User: The target is the RsbT co-antagonist protein RsbRD N-terminal domain-containing protein, from unclassified Gemmatimonadota.

Target sequence: MSLVTQARRQAGEVIARSANEIAQSWRDAVRADQKIEGDDKLPDLLLTNQVPALLAEIAAALAEGEGSDTAESSIARRRRGIRFGKLRGLAQYDAADLYREFKHLRQAVWKLLRRELDWSRGDAFEVMLVIDQYLDEVIGASLRGFFEASERAQGGSARSSGETDADQP

Starting minibinder: MDEEALFELFAELRSEDFSEDITENPPIYEPYRRGLRRIREAYRRLRDSGSSEDAVEFVVERFRRLREFFARLFRRR

Folding the sequences together gives this model.
Amino acid sequence: MSLVTQARRQAGEVIARSANEIAQSWRDAVRADQKIEGDDKLPDLLLTNQVPALLAEIAAALAEGEGSDTAESSIARRRRGIRFGKLRGLAQYDAADLYREFKHLRQAVWKLLRRELDWSRGDAFEVMLVIDQYLDEVIGASLRGFFEASERAQGGSARSSGETDADQP
Amino acid sequence: MDEEALFELFAELRSEDFSEDITENPPIYEPYRRGLRRIREAYRRLRDSGSSEDAVEFVVERFRRLREFFARLFRRR
């Protein structure tokens, strides 16, 4: 029998059902943030294309019972974070912009959950910790992908700005 | 402290903006993330040992101290 709390299961279900609403709220927050100067560098589709998948993975992490956190699922989460960051590095974002996007994502998820769940039951902190842990892992992977892509773009700009894969070490 | 107040306090702590620190010292986030993981693990051990009422407040203070340490450490350069 799973020891996953009812609050974790309910939070996961709410996130999964509301993924598009969360993604839209997040995009609006990112576009409104005056400190994010890369907001005209990605069209809305590319800006948000991986956000529903991130939310589905958060929902899955919340619903997981003991022994569900596998090496395979960890690798998949890390790979998704790398892709998210790589796109922004290639678009010549600032690392500050990437970090702020994840800050807004955390807030959008927690704001939805605070609105949709009865937090007086005493399970809220565990839900927060699961979500926080997932996002911290994804942020780390995203920064890795971001800096890898940003270095390639700068190296390509220094020699040629076009197709640089033939010169790649 | 009730769960609602704790949620708001933790959410505020986790809204901290390290964007300048990360931009100026890109490797800084990995040690910070490891510190966060250690704090979450410590919380779970304390909770499992039955000391949960004070453990939450202690761990939230540890998150605050970790955040402040990394923000200040970077700026000293």

All structures and binding outcomes here are computer predictions, not measurements.

What happens with binder mutations F18L and Y29P? Loop residue F18 touches target Y99, while Y29 in helix 3 hydrogen-bonds to target D136 and rests against I139, G140 and L143.

Expert: Predicted affinity decreases, and no reliable pose emerges. Proline may distort the helix besides removing the ring, though F18L could contribute. The starting design remains the reference.

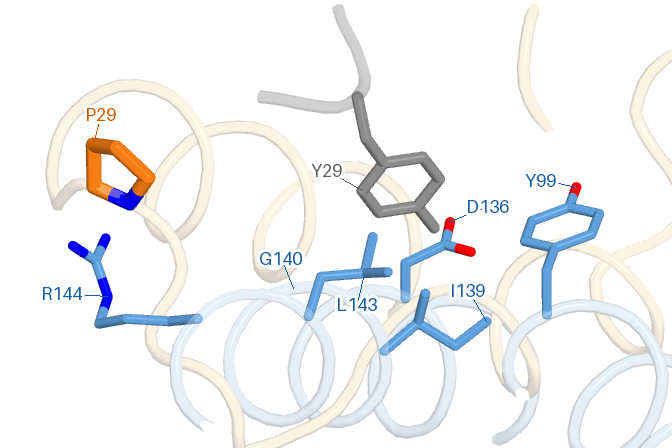
Y29P overlaid on the earlier pose near target D136, I139 and L143, with the old side chain gray, the new orange and target residues blue. Each close-up shows one of several predicted models, with close polar atoms joined by dashes; the description keeps to bonds found in a majority of the models.

User: And Y29Q with E3D? In helix 1, E3 touches target G122 and A124 and hydrogen-bonds to F125's backbone.

Expert: Computed binding goes down sharply, leaving the pose uncertain. Aspartate may fall short of that backbone, and glutamine lacks tyrosine's broad hydrophobic face.

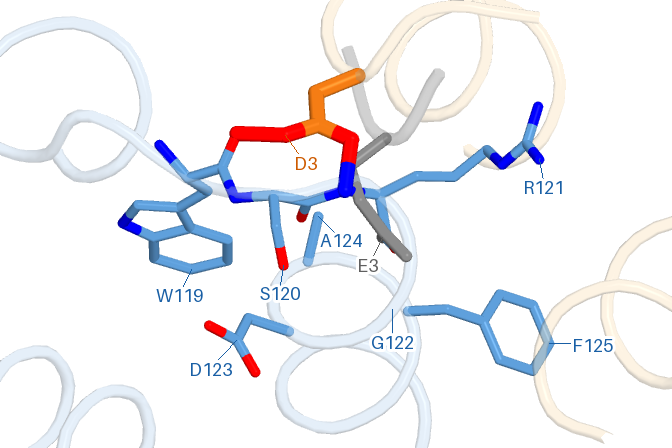
E3D beside target G122, A124 and F125.

User: What about A5E and A42E, in helices 1 and 3? Neither alanine keeps a target contact.

Expert: Predicted affinity rises, making this the reference. Neither glutamate engages the target, so the cause is unclear, although binder S15 gains a backbone hydrogen bond to target K103.

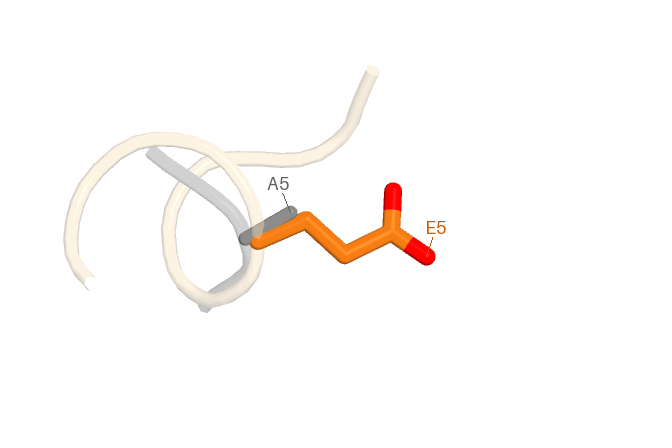
A5E, with no target residue close enough to draw.

User: Next is S15N, at that bond, with I22A. In helix 2, I22 lies against target Y99 and L143.

Expert: The pair is predicted to be strongly deleterious, with no dependable pose. Alanine probably leaves that hydrophobic patch uncovered.

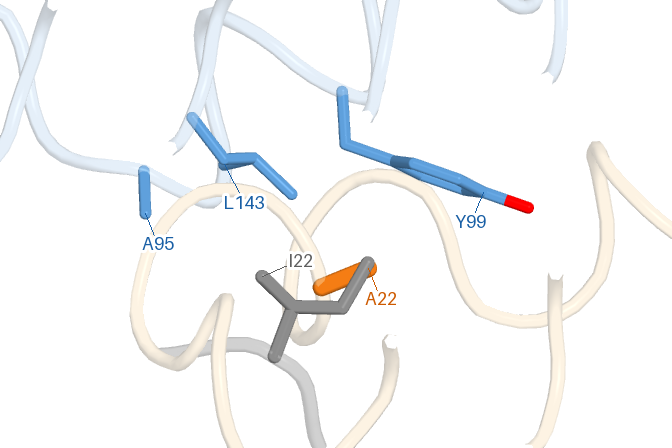
I22A overlaid on the earlier pose near target A95, Y99 and L143.

User: Suppose S15N comes with R14K and R33E? R14 touches target W110 and forms salt bridges with D132 and D136, near positive R106. R33 touches target D136.

Expert: Predicted affinity increases, and all three enter the reference. K14 preserves both salt bridges, N15 keeps the backbone bond and reaches target Q107, and E33 only grazes the target. Credit cannot be divided, but N15's tolerance here casts suspicion on I22A in the previous variant.

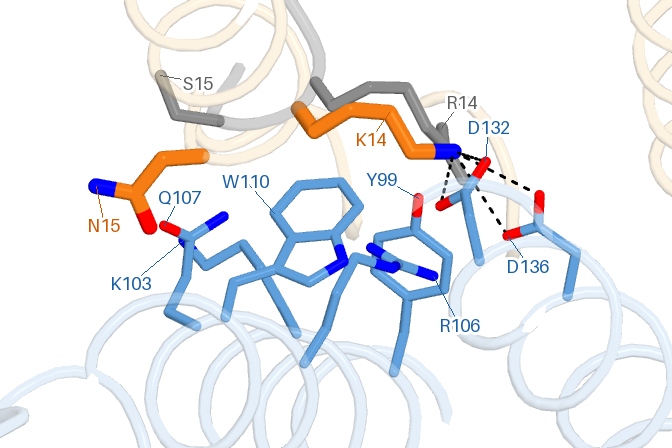
R14K and S15N among target K103, Q107, W110, D132 and D136.

User: How do E3Y and L36Y fare? E3 now touches target W119, G122 and F125, retaining its backbone bond; L36 in helix 3 touches target D136.

Expert: Computed binding goes down steeply, and the binder cannot be placed reliably. Either ring might crowd the interface, and tyrosine may be unable to replace E3's hydrogen bond.

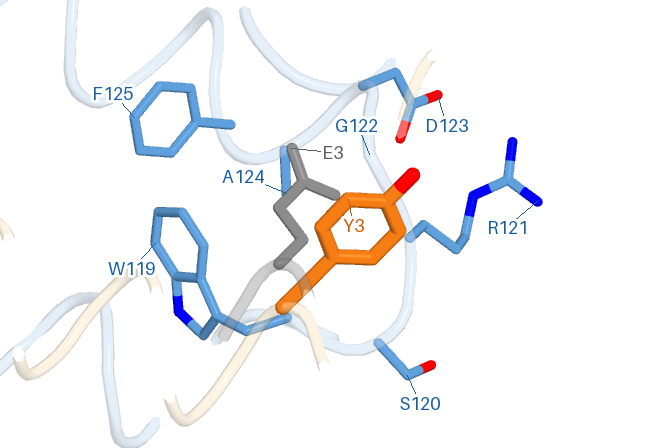
E3Y near target W119, G122 and F125.

User: What of K14R with R44L? K14 pairs with target D132 and D136, while R44 in helix 3 only brushes target Q133.

Expert: Predicted affinity falls substantially. R14 keeps both salt bridges, and L44 has no lasting contact. Leucine may suit this polar edge poorly, but the contacts don't explain so large a drop.

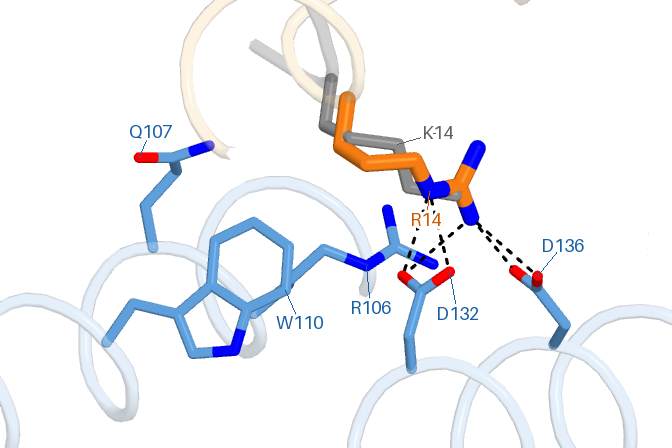
K14R near target R106, W110, D132 and D136.

User: Consider E30M, Y32A and E33D in helix 3. E30 forms a salt bridge with target R144, Y32 grazes target Y99, and E33 skims target D136, E137 and G140.

Expert: These are predicted to be highly deleterious, and the pose is unresolved. Methionine cannot form the salt bridge, while losing a ring and introducing aspartate could destabilize the binder's fold.

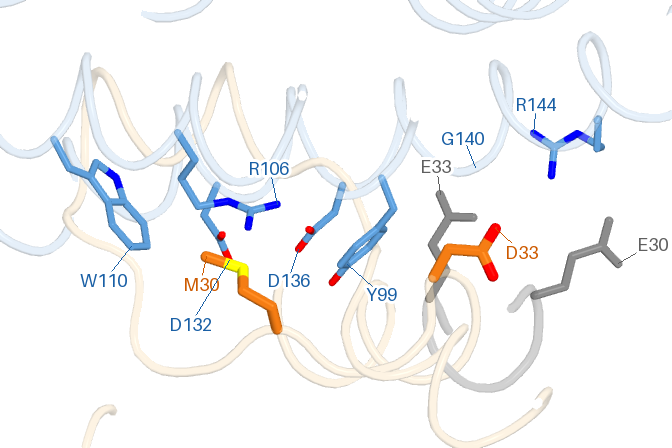
E30M and E33D overlaid on the earlier pose near target D136, G140 and R144.

User: And F10Y with F18M? F10 in helix 1 nestles against target W110, F125 and L129; F18 now lacks a consistent contact.

Expert: Computed binding goes up, so the reference takes both. Y10 keeps the ring contacts and adds a hydrogen bond to target D132, while M18 reaches target Y99. Tyrosine plausibly suits this border between hydrophobic and acidic surfaces, though either mutation could be responsible.

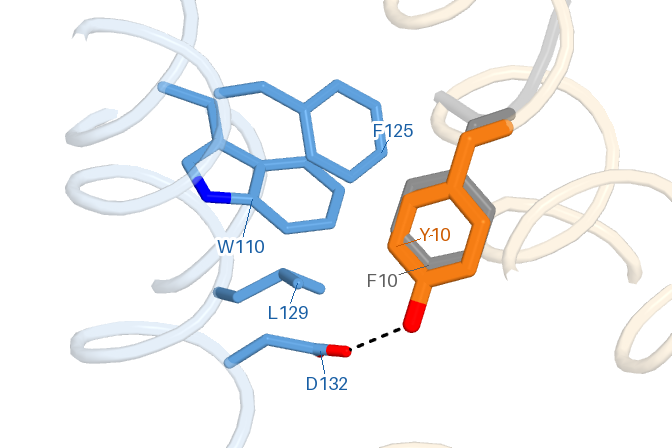
F10Y among target W110, F125, L129 and D132.

User: What do P26L and R62K do? P26 in helix 3 touches target F147; R62 in helix 4 has no stable target contact.

Expert: Predicted affinity decreases markedly. L26 reaches target L143 as well as F147, and K62 stays off the interface. Helix 1 loses contacts with target W119 and R114, for no evident reason.

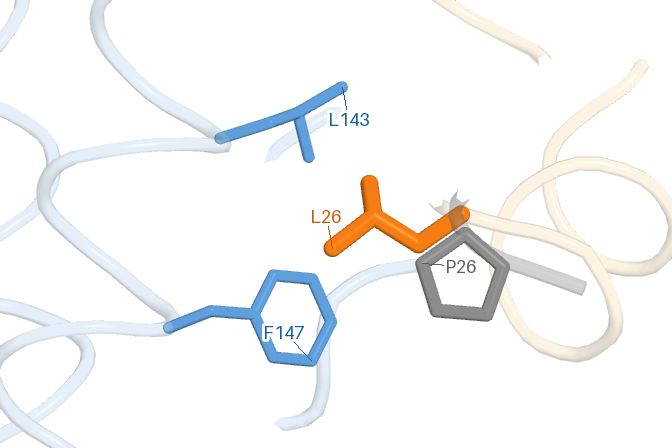
P26L beside target L143 and F147.

User: How about I22A with S52D? I22 touches target Y99 and L143, and S52 in helix 4 grazes target G122.

Expert: Computed binding goes down considerably. Neither new residue holds a target contact. Both variants containing I22A suffer, suggesting this position needs hydrophobic bulk, though neither isolates it.

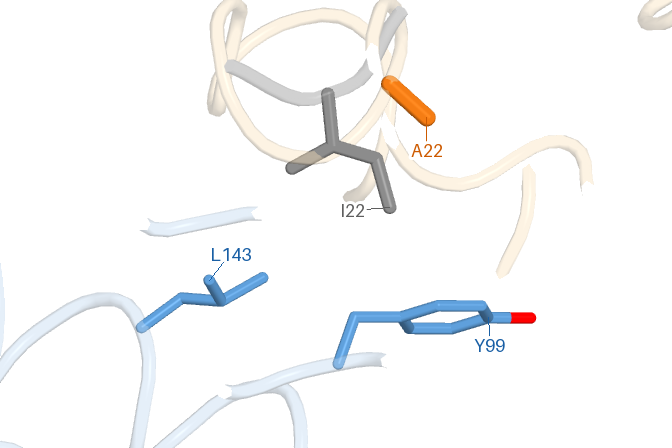
I22A near target Y99 and L143.

User: Take S19V, R40A and S51G. S19 in helix 2 touches target A96 and Y99 and hydrogen-bonds to R100. R40 in helix 3 touches target Q133 and pairs with D136. Loop residue S51 has no regular contact.

Expert: Predicted affinity falls a long way. V19 keeps its neighbors but loses the hydrogen bond, A40 touches target F125 and L129, and G51 stays clear. Losing R40's charge beside an acidic patch is a plausible cause.

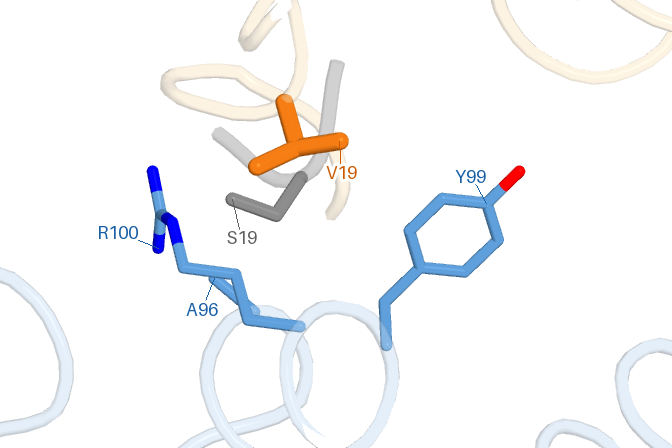
S19V beside target A96, Y99 and R100.

User: What if S19V accompanies N25S and P26L? Loop residue N25 has no persistent contact, and P26 touches target F147.

Expert: The combination is predicted to be beneficial and becomes the reference. V19 lies against target A96, Y99 and R100, S25 brushes F147, and L26 spans L143, R144 and F147. Greater hydrophobic coverage may help. S19V and P26L each appeared in a poorer variant, so their accompanying mutations seem to matter.

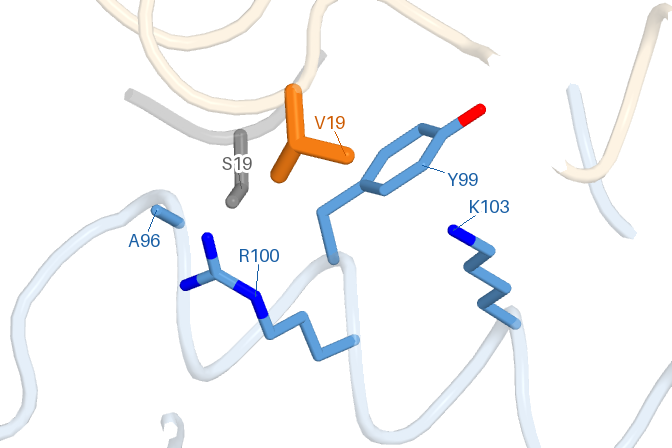
S19V near target A96, Y99, R100 and K103.

User: And K14E with Y29W? K14 pairs with target D132 and D136. Y29 hydrogen-bonds to target D136's backbone and covers I139, G140 and L143.

Expert: Predicted affinity decreases greatly, without a trustworthy pose. The aspartates would likely repel glutamate, and tryptophan may fit poorly against the target's helix.

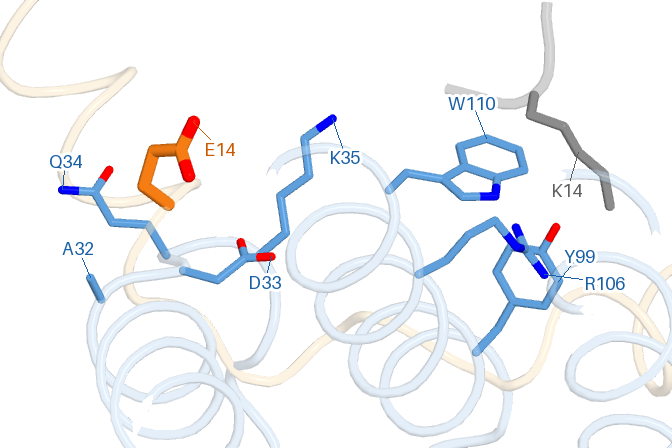
K14E overlaid on the earlier pose near target Y99, R106 and W110.

User: What about F7M, L26E and R40A? F7 in helix 1 contacts target W110, R114, W119, F125 and M128. L26 covers target L143, R144 and F147, and R40 pairs with target D132 and D136.

Expert: Computed binding goes down heavily. M7 touches only target W110, A124 and M128, E26 disengages, and A40 touches L129 without salt bridges. Lost aromatic packing, hydrophobic cover and charge pairing could all contribute.

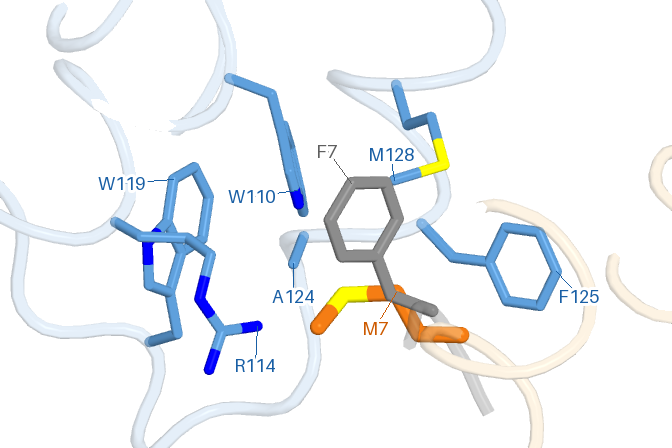
F7M among target W110, R114, W119, F125 and M128.

User: Which design comes out best, and what does this target want?

Expert: The best carries A5E, F10Y, R14K, S15N, F18M, S19V, N25S, P26L, R33E and A42E. Its predicted affinity is far above the start's, with a confidently modelled interface.

Final sequence: MDEEELFELYAELKNEDMVEDITESLPIYEPYERGLRRIREEYRRLRDSGSSEDAVEFVVERFRRLREFFARLFRRR

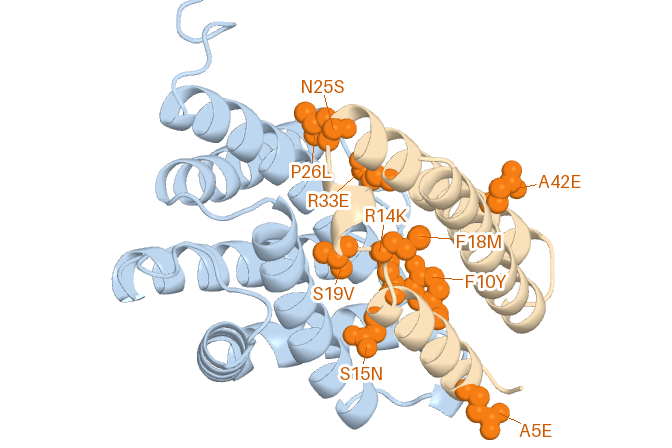
The final complex, with the target pale blue, the binder pale orange and changed side chains as orange spheres.

Although mutations were never tested singly, the predictions favor hydrophobic side chains on two target patches. Binder F7 and Y10 supply aromatic rings around target W110 and F125. Binder V19, I22, L26 and Y29 cover the surface running from target Y99 through L143 to F147.

Between these patches, the predictions favor positive charges at binder positions 14 and 40 facing target D132 and D136, with Y10's hydroxyl also reaching D132. At the edges, binder E3 bonds to target F125's backbone, and binder E30 pairs with target R144.

They argue against shrinking binder F7, I22 or R40, placing acids at 14 or 26, and replacing E3 or Y29.